Mutating a nanobody against an HflX C-terminal domain-containing protein

The target was an HflX C-terminal domain-containing protein from Clupeocephala, possibly just one domain of it.

Target sequence: SYEPSEPNSLPISALRGQGLEELKTVVEEAIVRSTGKQVLTLPVDLSSSQLSWLYKEATVQEVDVNPDEGSAVVKVIISAAAYGRYRKMFQLS

Starting nanobody: QVQLVESGGGLVQPGGSLRLSCAASGFTDSIVLVAWFRQAPGKEREGVSWLDVKNGKTTYVDSVKDRFTISRHNANNTVYLQMNMLKPEDTAIYYCAANVVGPDYSDPGSNWYWGQGTQVTVSS

Predicted starting complex, target first:
Amino acid sequence: SYEPSEPNSLPISALRGQGLEELKTVVEEAIVRSTGKQVLTLPVDLSSSQLSWLYKEATVQEVDVNPDEGSAVVKVIISAAAYGRYRKMFQLS
Amino acid sequence: QVQLVESGGGLVQPGGSLRLSCAASGFTDSIVLVAWFRQAPGKEREGVSWLDVKNGKTTYVDSVKDRFTISRHNANNTVYLQMNMLKPEDTAIYYCAANVVGPDYSDPGSNWYWGQGTQVTVSS
Repeated sequence: SYEPSEPNSLPISALRGQGLEELKTVVEEAIVRSTGKQVLTLPVDLSSSQLSWLYKEATVQEVDVNPDEGSAVVKVIISAAAYGRYRKMFQLS
Repeated sequence: QVQLVESGGGLVQPGGSLRLSCAASGFTDSIVLVAWFRQAPGKEREGVSWLDVKNGKTTYVDSVKDRFTISRHNANNTVYLQMNMLKPEDTAIYYCAANVVGPDYSDPGSNWYWGQGTQVTVSS
């Protein structure tokens, strides 16, 4: 005989081991929905204070260093207001 | 302030291994990126490896990829560089460096702190 699973539950095994990136994405989207912030991928110059500023004024998710350029690509959750201040401070367009 | 002290350098034959250590002290909770740099005689300092403290992601220059491993021991604030299959061209002074979410100060362009360096010599 067959018993249907509960419609509002997920088996924990379906999330283990192969669902970690999907879970991260779902959490990030929920944060954006609830806060009005945006997820951006920004280049930074590691010789500048850009990275430090982003850690202080936003939520840094990933830092991907470009070794030959002294730079990094940073994934960040940031409000429109904070991003406007960032662009003004570092003279970006 | 953050203070970094390197150790573990020395003389090794080609093909050998060394493990460098970098002990961090001070306001280490502000460290967000740790790195190893090196400077060979007559050359400019170059980056070798980076570790994102928050998520553990590592990056390497191509010349050391698959031979060097950066790691961090959380309990004692020590960063390591395991160097395997060493070559004469790896001969350099190796510096530990840390990027820090710092206080606002007048230094316009760097939040990096540096160790004193440790010599690695690969020679037969």

The site on the target combined a helical stretch (Ser49 to Lys56), a strand (Val60 to Val65) and flanking loop residues, including Leu46 and Pro67. Numbering is sequential along each chain and follows no antibody scheme. All structures and outcomes were computed rather than measured, with a prediction model rating each variant's interface. Each variant was built from, and compared with, the best design so far, called the parent sequence.

The first mutation was N55I in CDR2, where the binder's Asn55 only grazed target Gln61 and Glu62. The variant came out far ahead in the prediction and became the parent sequence. Ile55 lay against both residues, plausibly covering the nonpolar stems of their side chains. Elsewhere, binder Asp52 gained a hydrogen bond to target Tyr55 and binder Tyr105 met target Ser49 and Ser52, while binder Leu33 and Val101 lost contact with target Val65 and Tyr55, respectively. The benefit may therefore have come from a wider adjustment of the interface.

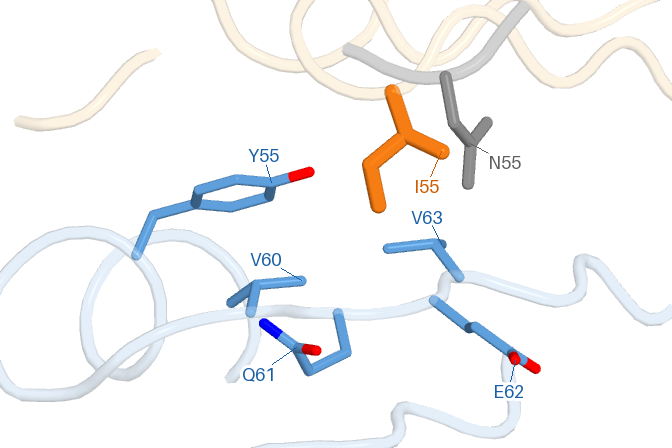
N55I is shown with target Tyr55 and Val60 to Val63, with the old side chain gray, the new one orange and target residues blue. Here and below, any dashes link polar atoms that lie close in one sampled model; the text counts only contacts that most of the models share.

V34M in CDR1 and S106V in CDR3 changed two residues that had no consistent contact with the target. This variant scored below the parent sequence and was dropped. Neither new side chain engaged the target, though binder Tyr105 lost touch with target Ser49. The contacts offered no clear explanation.

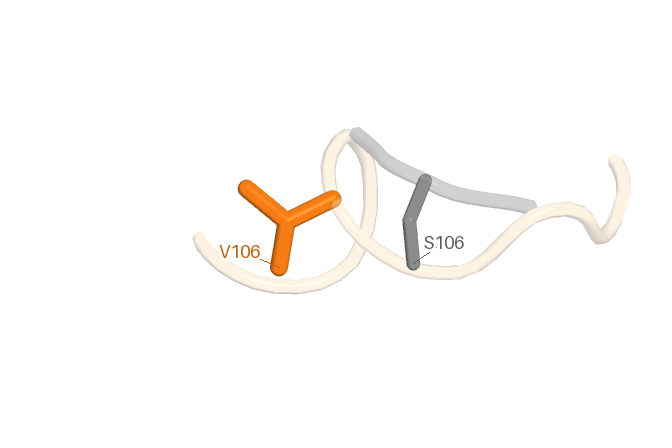
S106V is shown with no target residue close enough to draw.

Next, K54R in CDR2 was paired with G102Y in CDR3. Lys54 had rested on target Tyr55, and the backbone of Gly102 had hydrogen-bonded to target Ser52. The pair fell far behind in the prediction and was set aside. The model could not place the binder with confidence. A bulky ring replacing glycine may have disturbed the loop in this sequence, but the two mutations were not tested separately.

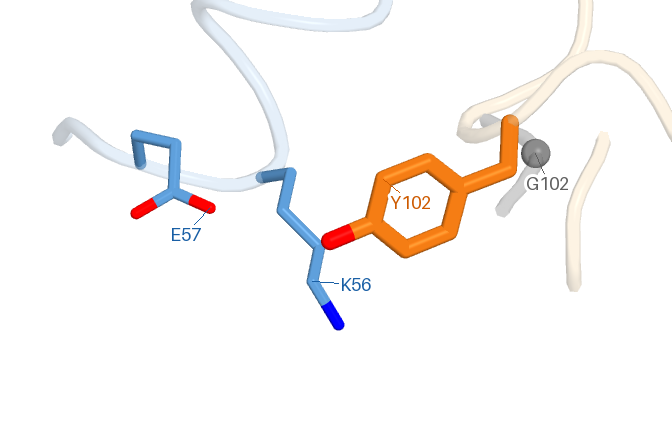
G102Y is shown beside target Lys56 and Glu57.

K57M replaced the CDR2 lysine that formed a salt bridge with target Asp64. It scored far below the parent sequence, so Lys57 stayed. Met57 still reached the strand, at target Glu62 and Val63, but an uncharged chain apparently could not make up for the lost charge pair.

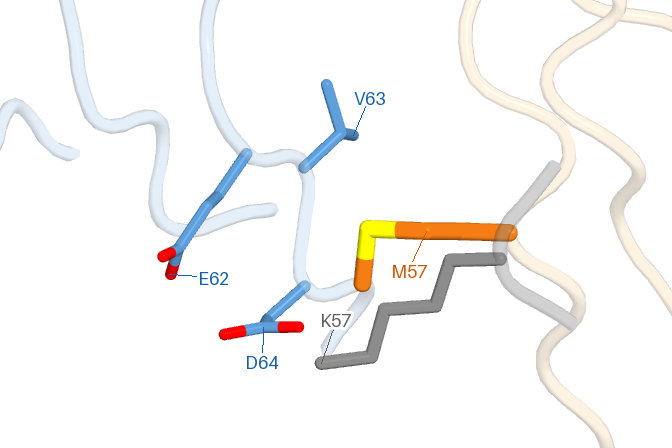
K57M is shown with target Glu62, Val63 and Asp64.

W50D altered the CDR2 tryptophan that lay against target Val65 and Pro67. The prediction put this variant far behind, with no reliable binding arrangement, and Trp50 was kept. Aspartate probably left that hydrophobic patch uncovered while bringing a charge up to it.

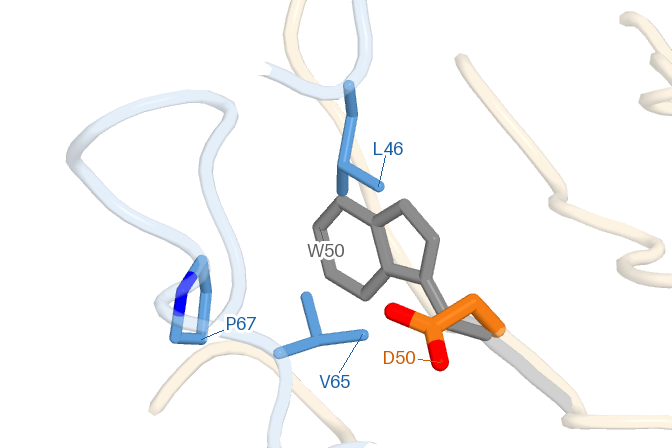
W50D is overlaid on the parent's pose, near target Leu46, Val65 and Pro67.

K54Y, G109Y and N111D came together. Lys54 had contacted target Tyr55, Gly109 had brushed target Ser47 and Ser48, and Asn111 had sat against target Ser49 and Ser52, hydrogen-bonding to the former. The variant scored far below the parent sequence and was discarded. No dependable complex emerged. Crowding at position 109 or a new charge at 111 were plausible causes, though any of the three mutations could have contributed.

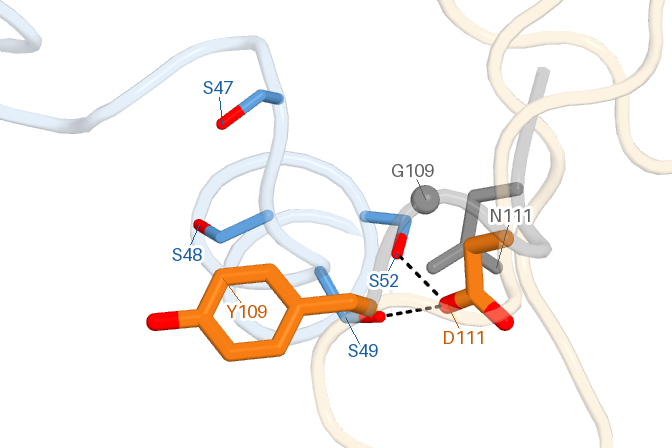
N111D and G109Y are shown with target Ser47, Ser48, Ser49 and Ser52.

N111L changed only that CDR3 asparagine, with its hydrogen bond to target Ser49. It came out behind in the prediction, and Asn111 remained. Leucine still touched Ser49 but lost the bond and the contact with target Ser52. Binder Tyr105 also left both serines and hydrogen-bonded to target Glu57. This serine-rich surface seemed to prefer a polar partner.

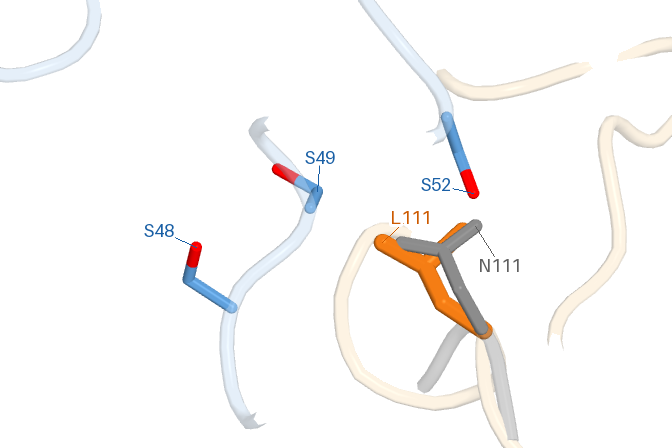
N111L is shown beside target Ser48, Ser49 and Ser52.

T59I and Y105V affected both ends of the site. Thr59 in CDR2 had touched target Val65 and Pro67, while Tyr105 in CDR3 had spread across target Ser49, Ser52, Trp53, Lys56 and Met89. The variant landed far behind and was not kept. Its placement on the target was uncertain. Valine probably could not span the surface that tyrosine had covered, although T59I may also have cost something.

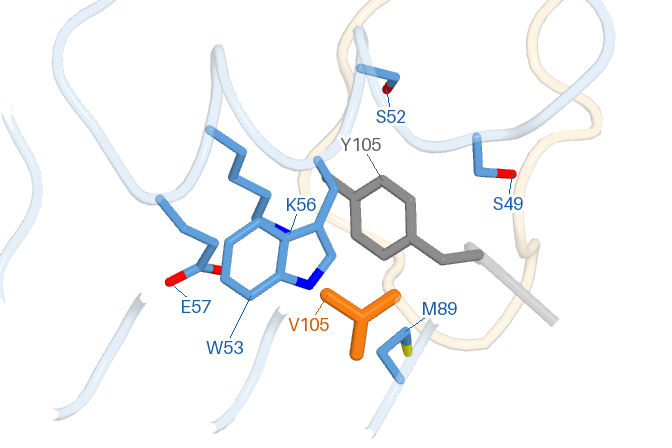
Y105V is overlaid on the parent's pose, among target Ser49, Ser52, Trp53, Lys56, Glu57 and Met89.

Another variant combined K54R, N99Y and G102Y. Asn99 in CDR3 had only skimmed target Leu46 and Ser52, while Lys54 contacted target Tyr55 and the Gly102 backbone bonded to target Ser52. The combination scored above the parent sequence and replaced it. Tyr99 hydrogen-bonded to the backbone of target Ser48 and Ser52 and nestled against Leu51 and Ser52. Arg54 bonded to the backbone of target Val60, whereas Tyr102 made only glancing contact with target Ser52 and Lys56. Binder Val101 regained target Tyr55, but binder Asp52 and Val100 lost hydrogen bonds, and Ile55 left target Glu62. Since K54R and G102Y without N99Y had fallen far behind the same parent, N99Y made the difference here. Its ring and hydroxyl likely anchored CDR3 at the start of the helix.

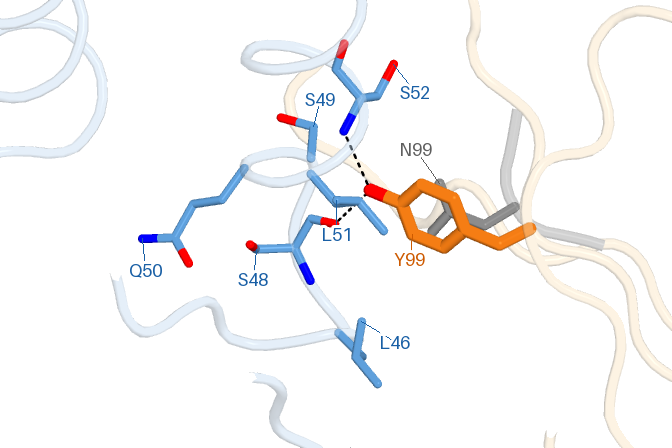
N99Y is shown with target Leu46 and Ser48 to Ser52.

Y99S then exchanged that tyrosine, with its backbone bonds and its contact with target Leu51, for serine. The result scored far below the parent sequence, so Tyr99 was retained. The model found no convincing way to dock it. Serine also has a hydroxyl, but it presumably lacked the reach and packing surface of the ring.

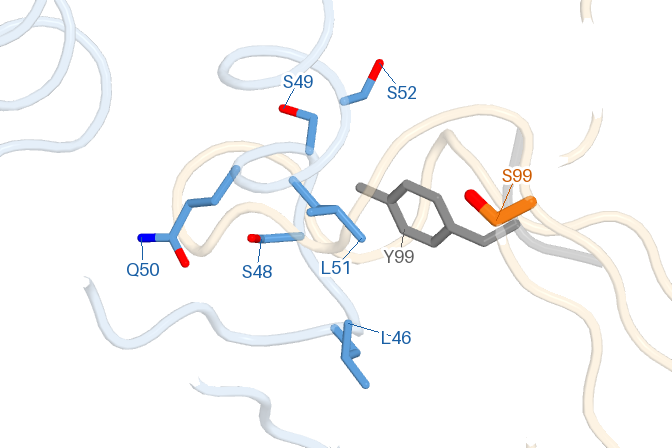
Y99S is overlaid on the parent's pose, with target Leu46 and Ser48 to Ser52.

L33T was tried with G109N. Leu33 in CDR1 had pressed against target Leu51 and Val63, and Gly109 by now had no stable contact. The variant came out far behind, without a trustworthy pose, and was dropped. A smaller, more polar residue may have suited that hydrophobic patch poorly, or the loop may have needed glycine's flexibility.

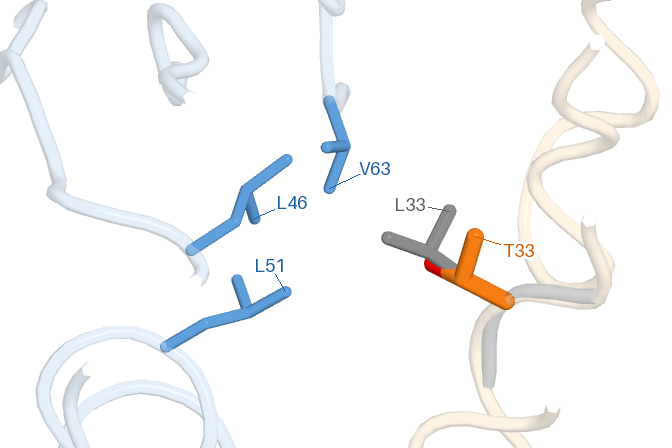
L33T is overlaid on the parent's pose, near target Leu46, Leu51 and Val63.

W50R and Y102V replaced the tryptophan on target Val65 and Pro67 and the tyrosine that grazed target Ser52 and Lys56. Together they scored far below the parent sequence, and neither was kept. The binder could not be positioned reliably. As with W50D, a charge facing nonpolar residues was a likely cause, though Y102V could not be excluded.

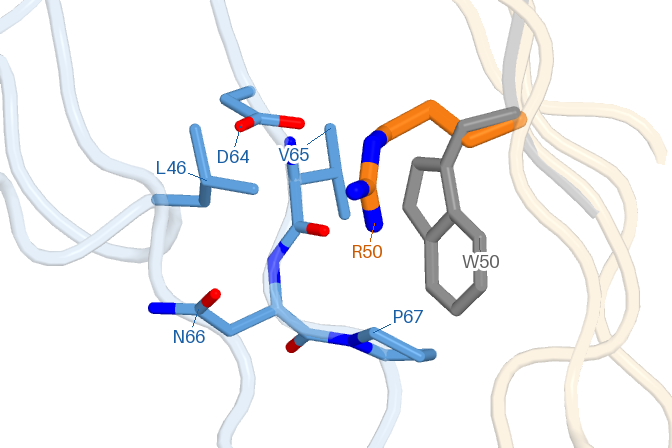
W50R is overlaid on the parent's pose, with target Leu46 and Asp64 to Pro67.

I55N restored the original CDR2 asparagine, alongside P108S in CDR3. Neither Ile55 nor Pro108 held a lasting target contact at this stage. The variant came out ahead in the prediction and became the parent sequence. The new residues made no steady contact either, so the contacts did not explain the gain. Isoleucine's earlier advantage may have lapsed once it no longer lay against the strand.

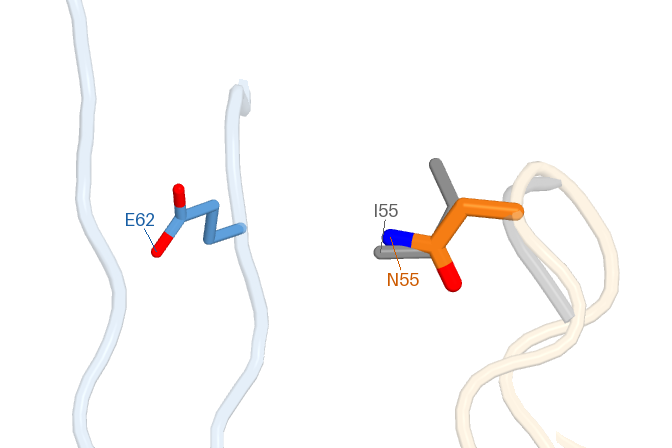
I55N is shown near target Glu62.

R54V, V101L and W112L were made at once. Arg54 had touched target Tyr55 and bonded to the Val60 backbone, Val101 had rested on target Ser52, Tyr55 and Lys56, and Trp112 had both contacted target Leu46 and bonded to its backbone. This variant scored below the parent sequence and was set aside. Val54 and Leu112 scarcely reached the target, and Leu101 kept target Ser52 and Tyr55 but not Lys56. Binder Leu33 and Trp50 gained hydrophobic contacts, while Thr59 lost target Val65. The added packing probably failed to repay the missing hydrogen bonds.

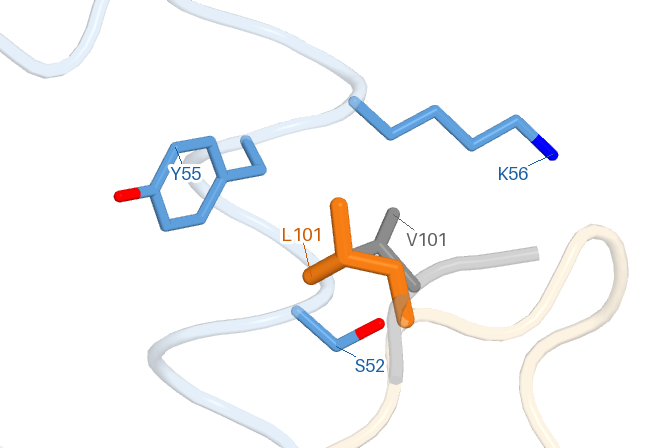
V101L is shown with target Ser52, Tyr55 and Lys56.

T59M and N111M introduced two methionines. Thr59 had lain against target Val65 and Pro67, while Asn111 touched target Ser49 and now bonded to Ser52. The prediction placed the pair far behind, with no credible docking, and the parent sequence stood. The longer chains may have crowded the interface, and Met111 lacked asparagine's hydrogen-bonding amide.

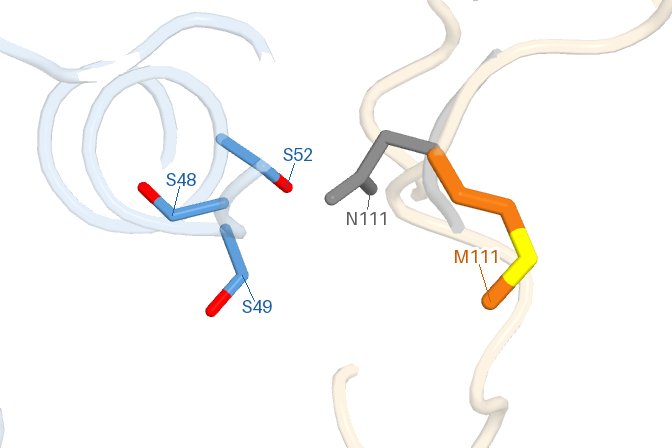
N111M is overlaid on the parent's pose, beside target Ser48, Ser49 and Ser52.

V32K, L33E and W112L changed residues that contacted target Tyr55, Leu51 and Leu46, respectively. The variant scored far below the parent sequence and was discarded. Its binding geometry was left unresolved. Burying two CDR1 charges against largely nonpolar residues was probably costly, and leucine could not supply the hydrogen bond of Trp112.

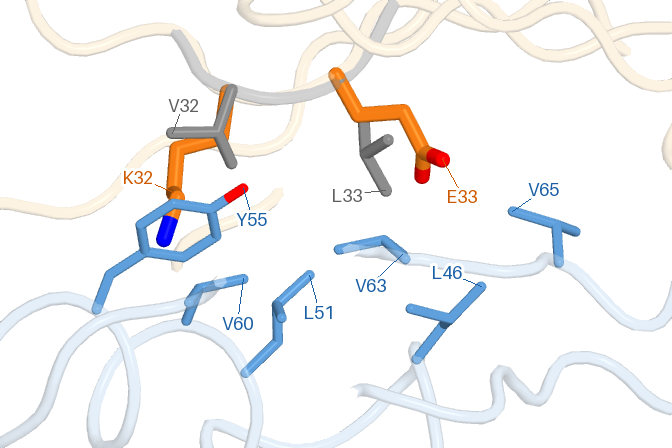
L33E and V32K are overlaid on the parent's pose, with target Leu46, Leu51, Tyr55, Val60, Val63 and Val65.

W50Y put tyrosine in place of the tryptophan on target Val65 and Pro67. It came out about level in the prediction, and the parent sequence was retained. Tyr50 covered the same two residues, suggesting that another aromatic ring could serve. Binder Val61 gained contact with target Asp68, but binder Asp62 drew close to that like charge, and Trp112 no longer packed against target Leu46.

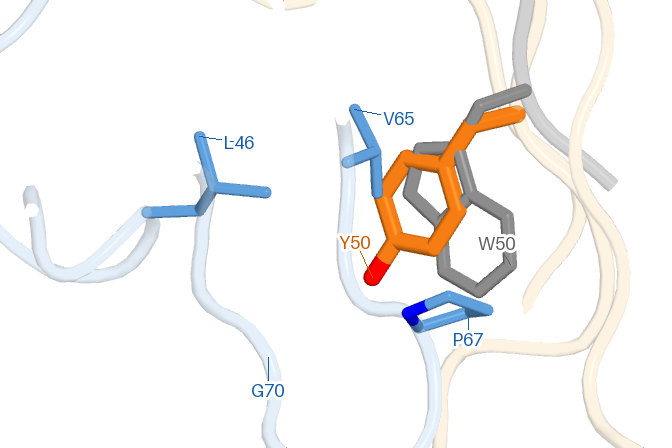
W50Y is shown with target Leu46, Val65, Pro67 and Gly70.

The best design overall was the variant produced by I55N and P108S. It differed from the start by K54R, N99Y, G102Y and P108S, scored far above it, and had a confidently predicted interface.

Final sequence: QVQLVESGGGLVQPGGSLRLSCAASGFTDSIVLVAWFRQAPGKEREGVSWLDVRNGKTTYVDSVKDRFTISRHNANNTVYLQMNMLKPEDTAIYYCAAYVVYPDYSDSGSNWYWGQGTQVTVSS

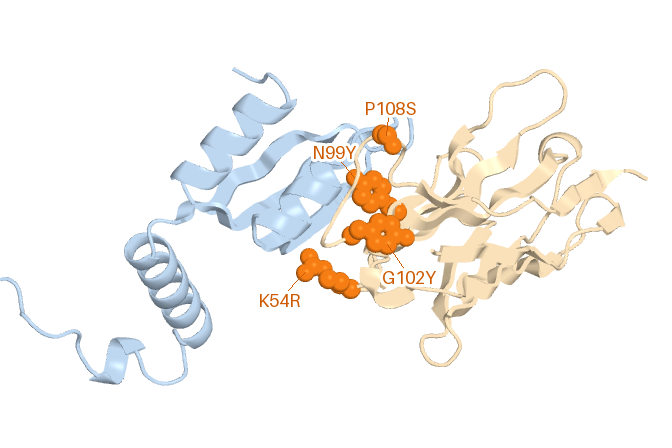
The final complex is shown with the target pale blue, the binder pale orange and the side chains that differ from the start as orange spheres.

Along the target's helix and the loop before it, the predictions favored binder side chains that both packed and hydrogen-bonded: tyrosine at 99 reaching the backbone of target Ser48 and Ser52, and a neutral, polar asparagine at 111 among the serines. Along the strand, they favored a positive charge at binder position 57 opposite target Asp64, and tryptophan or tyrosine at 50 over target Val65 and Pro67.

With less certainty, because these positions changed only in combination, they favored the binder's nonpolar Val32, Leu33 and Val101 around target Leu51 and Tyr55, a compact Thr59, and Arg54 and Trp112 as hydrogen-bond donors to the target's backbone. They argued against putting charges on the hydrophobic patches, shrinking the aromatic anchors, or trading a salt bridge or side-chain hydrogen bond for nonpolar contact alone.